# Swaps in a nanobody against an Mrr domain protein

The target was a type IV restriction endonuclease Mrr domain-containing protein from Bdellovibrio.

Target sequence: MVVLPLWREGLFMVQFLLSTLLSVSAAQAKDIRPLFDALADSGARYEIVGTVCEQVAKLNLEQDYPAPDYYVVTGIYYGNKKHVIGELDVVVFKSSDNKAVLVGEVKCWTNLSSARSKAMDQRQRFKAALSNGGGLIMGCTSQQTGCSFSKKNFKAVEKFVSISQDGGEKRGFDMTLGYSLEEMMVLREQLMQCQQRGECERP

Starting nanobody, numbered sequentially rather than by an antibody scheme: QVQLQESGGGLVQPGGSLRLSCAASGFTIGNRALRWYRQAPGEEREFVAFISGSDGRLNYADSVKGRFTISRDNGKNTLYLQMNSLKPEDTAVYFCVAGLQFFGYSWGQGTQVTVSS

Co-folded model of the target and the binder:
């Protein structure tokens, strides 16, 4: 490929590069531009590697559990007075009574078997915390309005699911994001760069 | 029905000024991030200006910094771009853009700005 950056044929170079990009994209990857557009104003902490996958999981769950009947929250921590015990990556609530109907653990890891094991450990840790007779302190990992949850919100959870990038279904994940790990990491980089340039909402 | 409609474009001499407006309907702009983009013929769309919905932070492309000002009037549900000291290289179709989060971006139809003697 010959790049001719100093010529007035900037249109030619743009067409050549665009053709090359489109060829590569069509051969390898899904179009992630709709995800970028949906997440550009999220203000999420994309410097944290798992954040992009949690946000895409939220978008997917909102298709299945649409507003206004449901709402989806990412990043709910739980613990006791001394320590945070764990974090719930995504939770679907019914709007009518604020009861959680689905709790999801989201993993975008190269090693999907290890990721699945971690997701199961996180699920069991939370179930144990719900069953304990002691108090449970809960909050959101980001500053959000309406983040007031307790054990009572989790008494009737219908589903606990594990969610991964594509390929996780072969390793026992309950759901996939519909995108590869590579696609998720490209999306993450684009969102981070947008935040760094000041062109997207920041945490 | 979500809609953005730009206005205020036109022909202006170098060094002149224009004020673009973008009226929103079907949603409120109040706590949303809003943007201006522009596109010259045969070129990709280019970022111009950003206003944060959460804290009002402003950002501009280097090529327009100090000359252009993005602002909003939530009472009129309208986004603005004040363009001063206009140059021929500012000639483009200007688009306002609102982030609708789960529904992606909403784009206006565009308004033409032409800077020439």
């Amino acid at each position: 490929m010959v790049v001719l950056p100093l010529w007035r044929e900037g249109l030619f170079m743009v067409q050549f590069l665009l053709s090359t990009l489109l060829s590569v994209s069509a051969a390898q990857a899904k179009d992630i531009r709709p995800l970028f557009d949906a997440l550009a104003d999220s203000g999420a902490r994309y410097e944290i590697v798992g954040t992009v996958c949690e946000q895409v999981a939220k978008l997917n769950l909102e298709q299945d559990y649409p507003a206004p009947d449901y709402y989806v929250v990412t990043g709910i921590y739980y613990g006791n007075k001394k320590h945070v015990i764990g974090e719930l990556d995504v939770v679907v609530f019914k709007s009518s009574d604020n009861k959680a109907v689905l709790v999801g653990e989201v993993k975008c890891w190269t090693n999907l078997s290890s990721a699945r094991s971690k997701a199961m450990d996180q699920r069991q840790r939370f179930k144990a915390a719900l069953s304990n007779g002691g108090g449970l302190i809960m909050g959101c990992t980001s500053q959000q309005t309406g983040c007031s949850f307790s054990k009572k919100n989790f008494k009737a959870v219908e589903k606990f699911v594990s969610i991964s990038q594509d390929g996780g279904e072969k390793r026992g994940f309950d759901m996939t994001l519909g995108y590869s790990l590579e696609e998720m990491m490209v999306l993450r980089e684009q969102l981070m760069q947008c935040q760094q340039r000041g062109e997207c909402e920041r945490p | 029905q979500v809609q953005l409609q730009e206005s205020g474009g036109g022909l202006v001499q170098p060094g002149g000024s224009l004020r673009l407006s973008c009226a929103a309907s079907g949603f409120t702009i109040g706590n949303r991030a809003l943007r201006w983009y522009r596109q010259a013929p045969g070129e990709e769309r280019e970022f111009v200006a950003f206003i944060s919905g959460s804290d009002g932070r402003l950002n501009y492309a280097d090529s327009v910094k100090g000359r252009f000002t993005i602002s909003r009037d939530n009472g009129k549900n309208t986004l603005y771009l004040q363009m001063n000291s206009l140059k021929p290289e500012d000639t483009a179709v200007y688009f306002c853009v609102a982030g609708l989060q789960f529904f992606g971006y909403s784009w206006g139809q565009g308004t033409q700005v032409t800077v020439s003697s």

All structures and outcomes here are computed predictions, plausible but untested by experiment.

## S to K at position 52

The binder's S52, in CDR2, hydrogen-bonded to target E201. As far as binding the target goes, the swap was predicted to be highly detrimental. No reliable complex emerged, so the start remained the running best. Lysine complements glutamate in charge, but was probably too long for this spot.

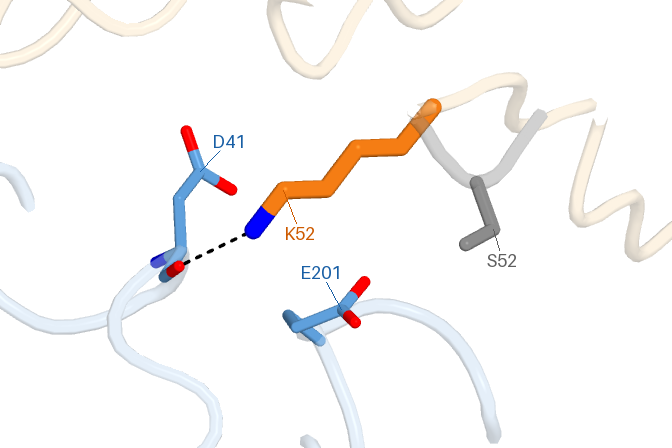
S to K at position 52 near target D41 and E201, with the old side chain gray, the new one orange and target residues blue. Here and below, any dashes link polar atoms that lie close in one sampled model; the description keeps to bonds found in a majority of the models.

## R to I at position 35, N to F at 59, F to Y at 102

The binder's R35 (CDR1) formed a salt bridge with target D41 and hydrogen-bonded to the E199 backbone. Its N59 (CDR2) bonded to the target's R197 backbone and lay against G198, while its F102 (CDR3) rested on target K58, L59 and E62.

These swaps sharply weakened predicted affinity and left the binding position uncertain. Isoleucine and phenylalanine cannot supply side-chain hydrogen bonds, a plausible cause.

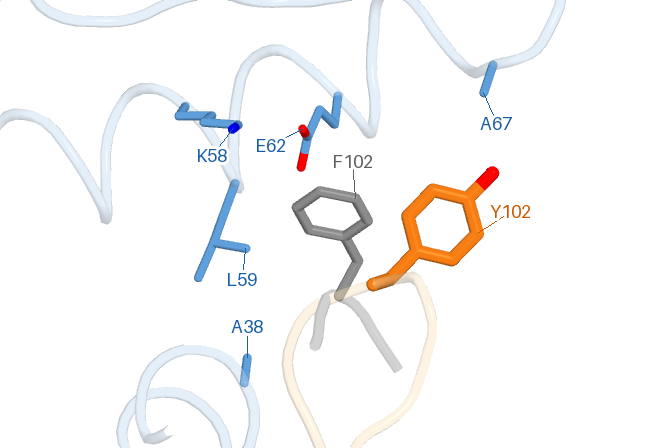
F to Y at position 102, overlaid on the earlier pose, with target A38, K58, L59, E62 and A67.

## Y to R at position 105

The binder's Y105, in CDR3, lay against target D37 and A40. In this variant, modelled recognition of the target improved, making it the running best. Arginine kept the contact with D37 and added a salt bridge, which likely explains the gain.

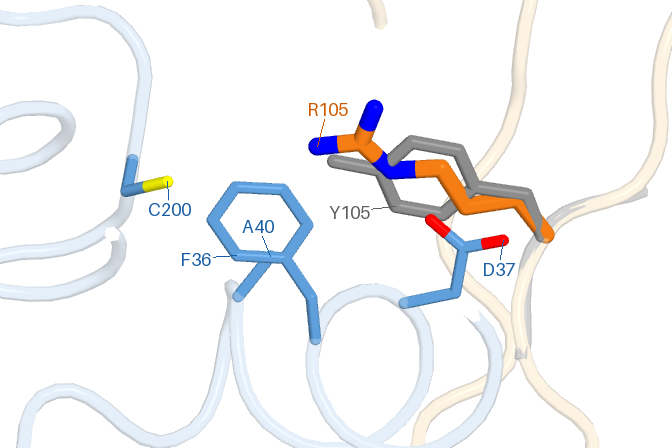
Y to R at position 105, with target F36, D37, A40 and C200.

## R to L at position 35, S to K at 52

The binder's R35 held target D41 and E199, and its S52 held E201. For predicted binding, the pair was very harmful, and the candidate found no convincing pose. The lysine had already done this without help, so leucine's share is unknown.

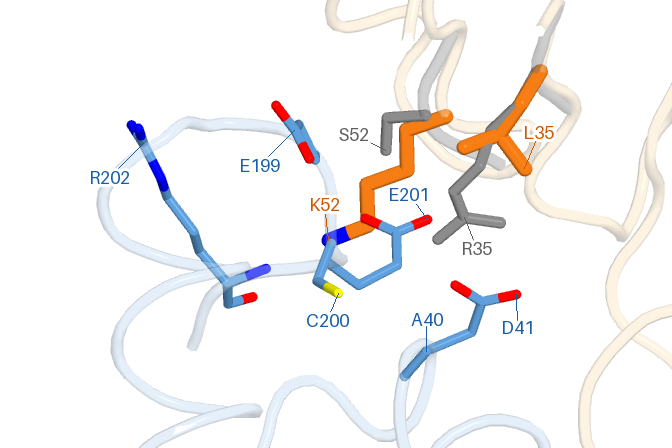
R to L at position 35 and S to K at 52, overlaid on the earlier pose, with target D41, E199 and E201.

## S to N at position 54, R to N at 57, G to R at 104

In CDR2, S54 bonded through its backbone to target E201, and R57 lay against target R202 despite their like charges. In CDR3, G104 grazed target D37 and A38.

Computed affinity fell steeply. The binder's N54 kept the backbone bond and leaned on E201, and its F103 reached target L59, but neither N57 nor R104 made lasting contact. Losing the long side chain at 57 may have mattered.

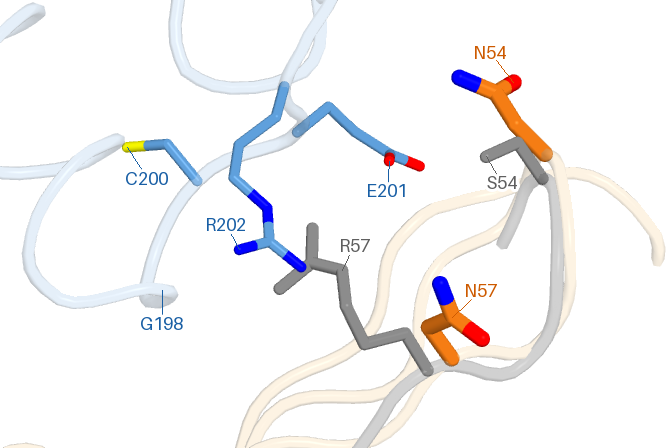
R to N at position 57 and S to N at 54, with target G198, C200, E201 and R202.

## R to N at position 35, F to K at 50, G to I at 99

The binder's R35 paired with target D41, which its G99 (CDR3) only brushed. Its F50 (CDR2) covered target E199, C200 and E201.

Predicted recognition was far poorer than in the running best, with no dependable pose. Removing both a salt bridge and a broad aromatic surface probably cost too much.

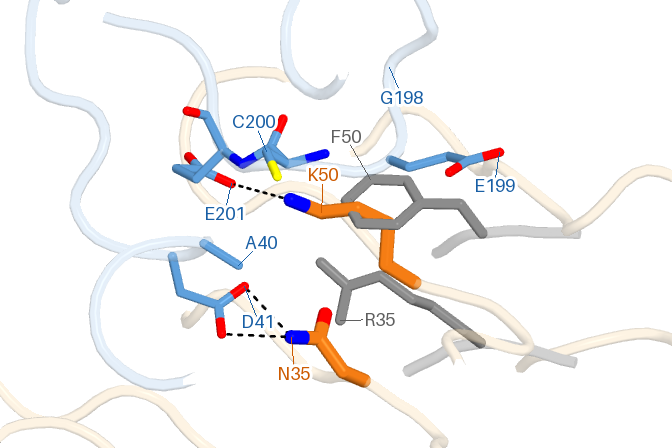
F to K at position 50 and R to N at 35, with target D41, E199, C200 and E201.

## A to R at position 33, F to N at 50, G to Y at 99

The binder's A33 (CDR1) nestled against target D41 and E201, its F50 covered E199 through E201, and its G99 skimmed D41. In predicted binding, this combination was severely detrimental, and the nanobody could not be placed confidently. Crowding near D41, loss of the ring at 50, or both could be responsible.

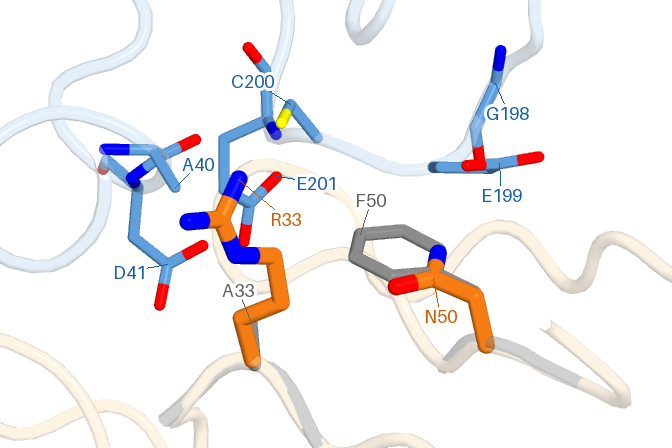
A to R at position 33 and F to N at 50, overlaid on the earlier pose, with target D41, E199, C200 and E201.

## S to K at position 54, F to K at 103

The binder's S54 made a backbone bond to target E201, while its F103 (CDR3) had no stable contact. These swaps improved predicted affinity and joined R105 in the running best.

The binder's K54 kept that bond, lay along E201 and added a hydrogen bond to the target's R202 backbone. Its K103 stayed disengaged. The new contacts suggest a role for K54, though neither swap was tried alone.

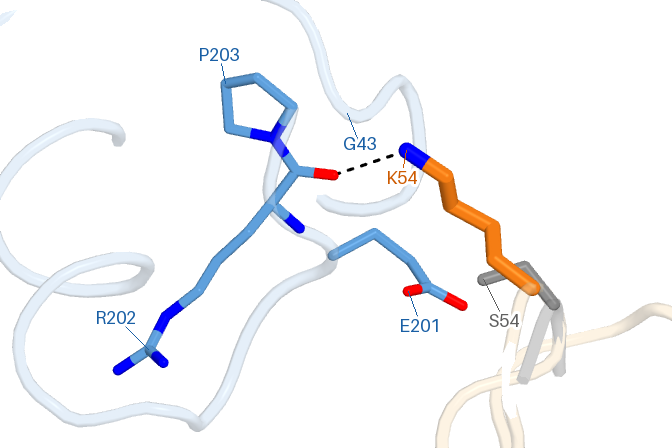
S to K at position 54, with target G43, E201, R202 and P203.

## S to R at position 52

The binder's S52 still hydrogen-bonded to target E201. With arginine there, modelled recognition was much poorer than in the running best.

R52 lost the bond and approached the positively charged target R202. The binder's A33 left E201 and its R57 lost bonds to the target's G198 and C200 backbones, although its F102 gained packing. As with lysine, a long side chain apparently did not fit.

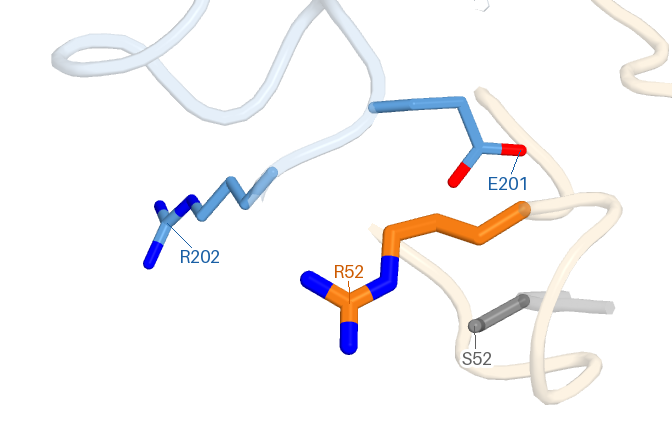
S to R at position 52, with target E201 and R202.

## R to S at position 57, G to D at 99, R to K at 105

The binder's R57 bonded to the target's G198 and C200 backbones and lay against R202. Its G99 grazed target D41, and its R105 paired with D37.

For predicted binding, the trio was strongly detrimental. The binder's S57 lost contact, and its D99 pressed a negative charge against target D41. Its K105 bridged to D41 instead, while framework R45 took over D37. The binder's N59 also lost its bond to target R197. Charge repulsion and lost backbone bonds probably outweighed the new pairings.

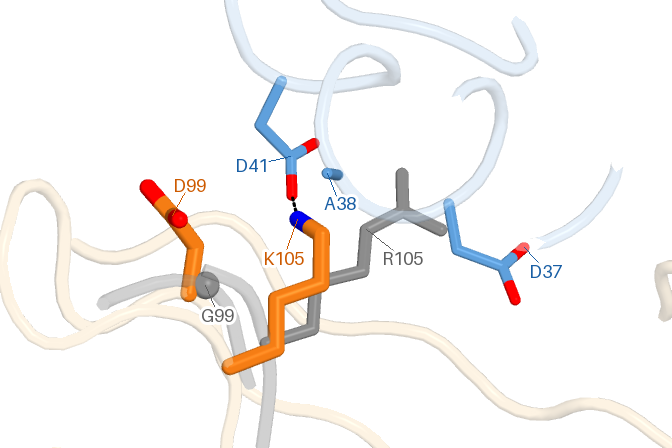
R to K at position 105 and G to D at 99, with the old binder overlaid on the new pose, beside target D37, A38 and D41.

## S to F at position 52, G to A at 53, G to D at 104

The binder's S52 and the backbone of its G53 both bonded to target E201, while its G104 brushed D37 and A38. The swaps greatly weakened computed affinity, and no credible pose remained. Bulk at 52 was again a suspect, as was placing an acid near target D37.

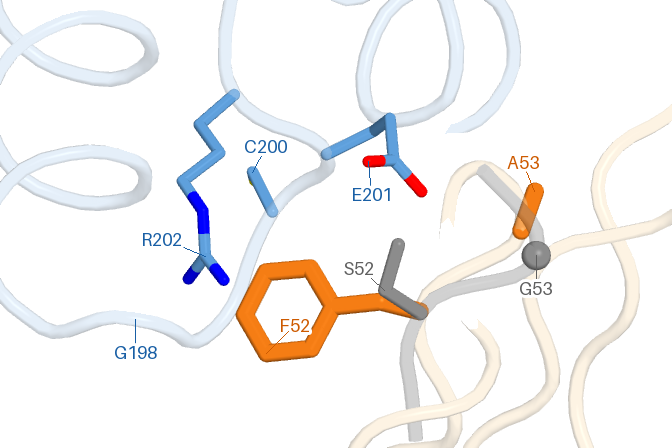
S to F at position 52 and G to A at 53, with target G198, C200, E201 and R202.

## G to D at position 53, N to Y at 59, G to L at 104

The binder's G53 bonded to target E201, its N59 to the R197 and G198 backbones, and its G104 skimmed D37 and A38. Predicted recognition dropped far below the running best, without a trustworthy pose. Aspartate may have repelled target E201, or the larger side chains may have lacked room.

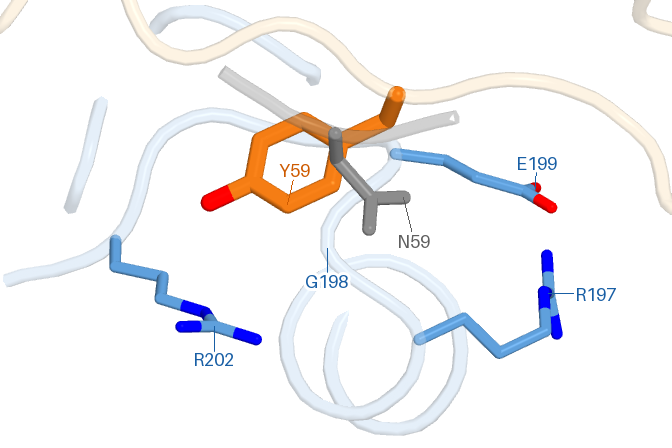
N to Y at position 59, with target R197, G198, E199 and R202.

## R to M at position 35, G to N at 53, G to N at 104

The binder's R35 held target D41 and E199, its G53 bonded to E201, and its G104 lightly touched D37 and A38. These swaps were very damaging to predicted binding, and the complex was left unresolved. Methionine is long but cannot form a salt bridge, and replacing glycines may also have strained the loops.

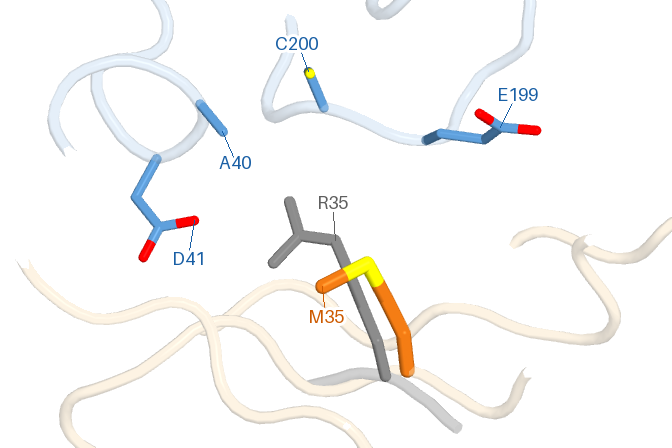
R to M at position 35, with target A40, D41, E199 and C200.

## G to T at position 99

The binder's G99 made only glancing contact with target D41. Threonine weakened predicted affinity. It gained a hydrogen bond to D41, but the binder's A33 lost its packing there. A side chain at 99 may disturb its neighbours enough to outweigh a new bond.

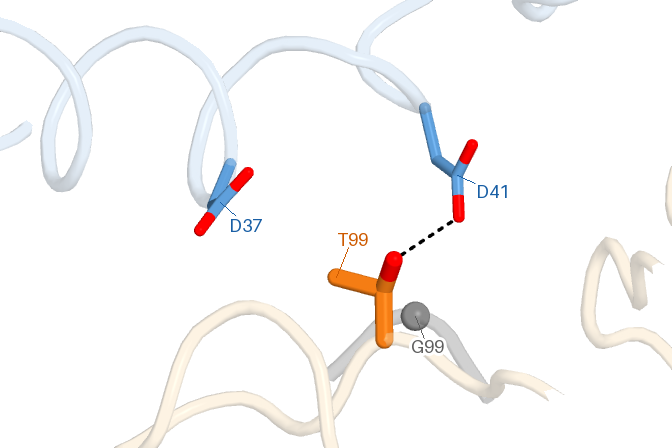
G to T at position 99, with target D37 and D41.

## G to S at position 30, N to T at 59, F to K at 102

The binder's G30 (CDR1) had no persistent contact. Its N59 bonded to the target's R197 and G198 backbones, and its F102 now only grazed target A38, L59 and E62. Modelled recognition improved, and all three swaps entered the running best.

The binder's S30 remained uninvolved and its K102 touched the target only lightly. Its T59 kept the bond and packing at target G198 but gave up R197, while its R57 gained packing on G198. These small shifts do not clearly explain the gain or single out one swap.

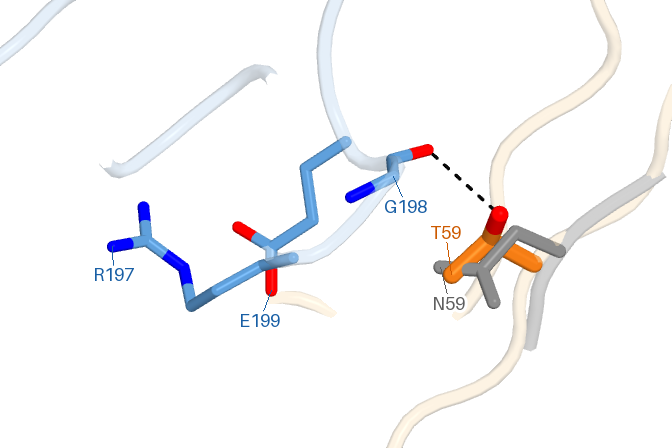
N to T at position 59, with target R197, G198 and E199.

## R to K at position 35

The binder's R35 still bridged to target D41 and bonded to the E199 backbone. For predicted binding, lysine was detrimental. It preserved both interactions, yet the binder's R105 lost its salt bridge to target D37. Arginine's longer reach and broader tip may help position the rest of the interface.

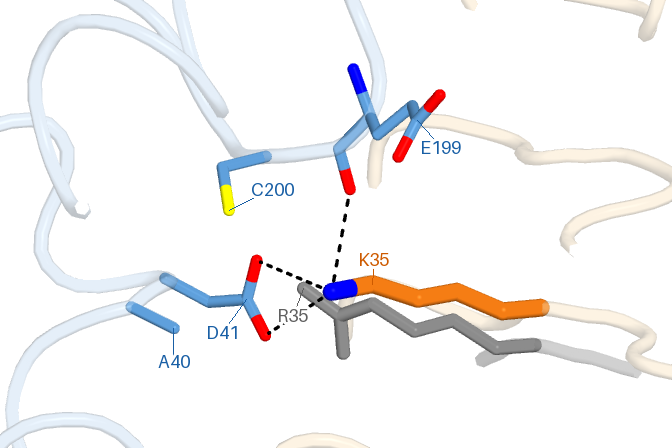
R to K at position 35, with target A40, D41, E199 and C200.

## The best design and what this target wants

The best design carried S30, K54, T59, K102, K103 and R105. It was predicted to bind far better than the start, with a confidently modelled interface.

Final sequence: QVQLQESGGGLVQPGGSLRLSCAASGFTISNRALRWYRQAPGEEREFVAFISGKDGRLTYADSVKGRFTISRDNGKNTLYLQMNSLKPEDTAVYFCVAGLQKKGRSWGQGTQVTVSS

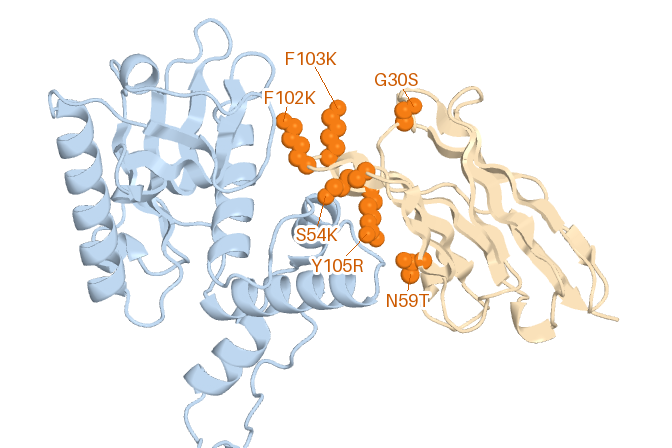
The final complex, with the target pale blue, the binder pale orange and the side chains changed from the start as orange spheres.

The predictions favor arginine at binder positions 35 and 105, pairing with target D41 and D37 respectively. The binder's A33 and Q101 also pack around D41, with Q101 bonding to its backbone.

Along the target's G198 to R202 loop, they favor aromatic packing from binder F47 and F50, and a small hydroxyl at 52 plus the G53 backbone to hold target E201. Binder K54, R57 and a compact polar residue at 59 supply hydrogen bonds to that loop's backbone.

The clearest things to avoid, each predicted to hurt on its own, are long basic residues at binder position 52, lysine at 35 and threonine in place of G99. Replacing binder A33, F50, G53, R57 or G104, or putting an aromatic at 59, also looked unfavorable, but only in combination with other swaps. Positive charge appears to suit this acidic patch only where the side chain has room to fit.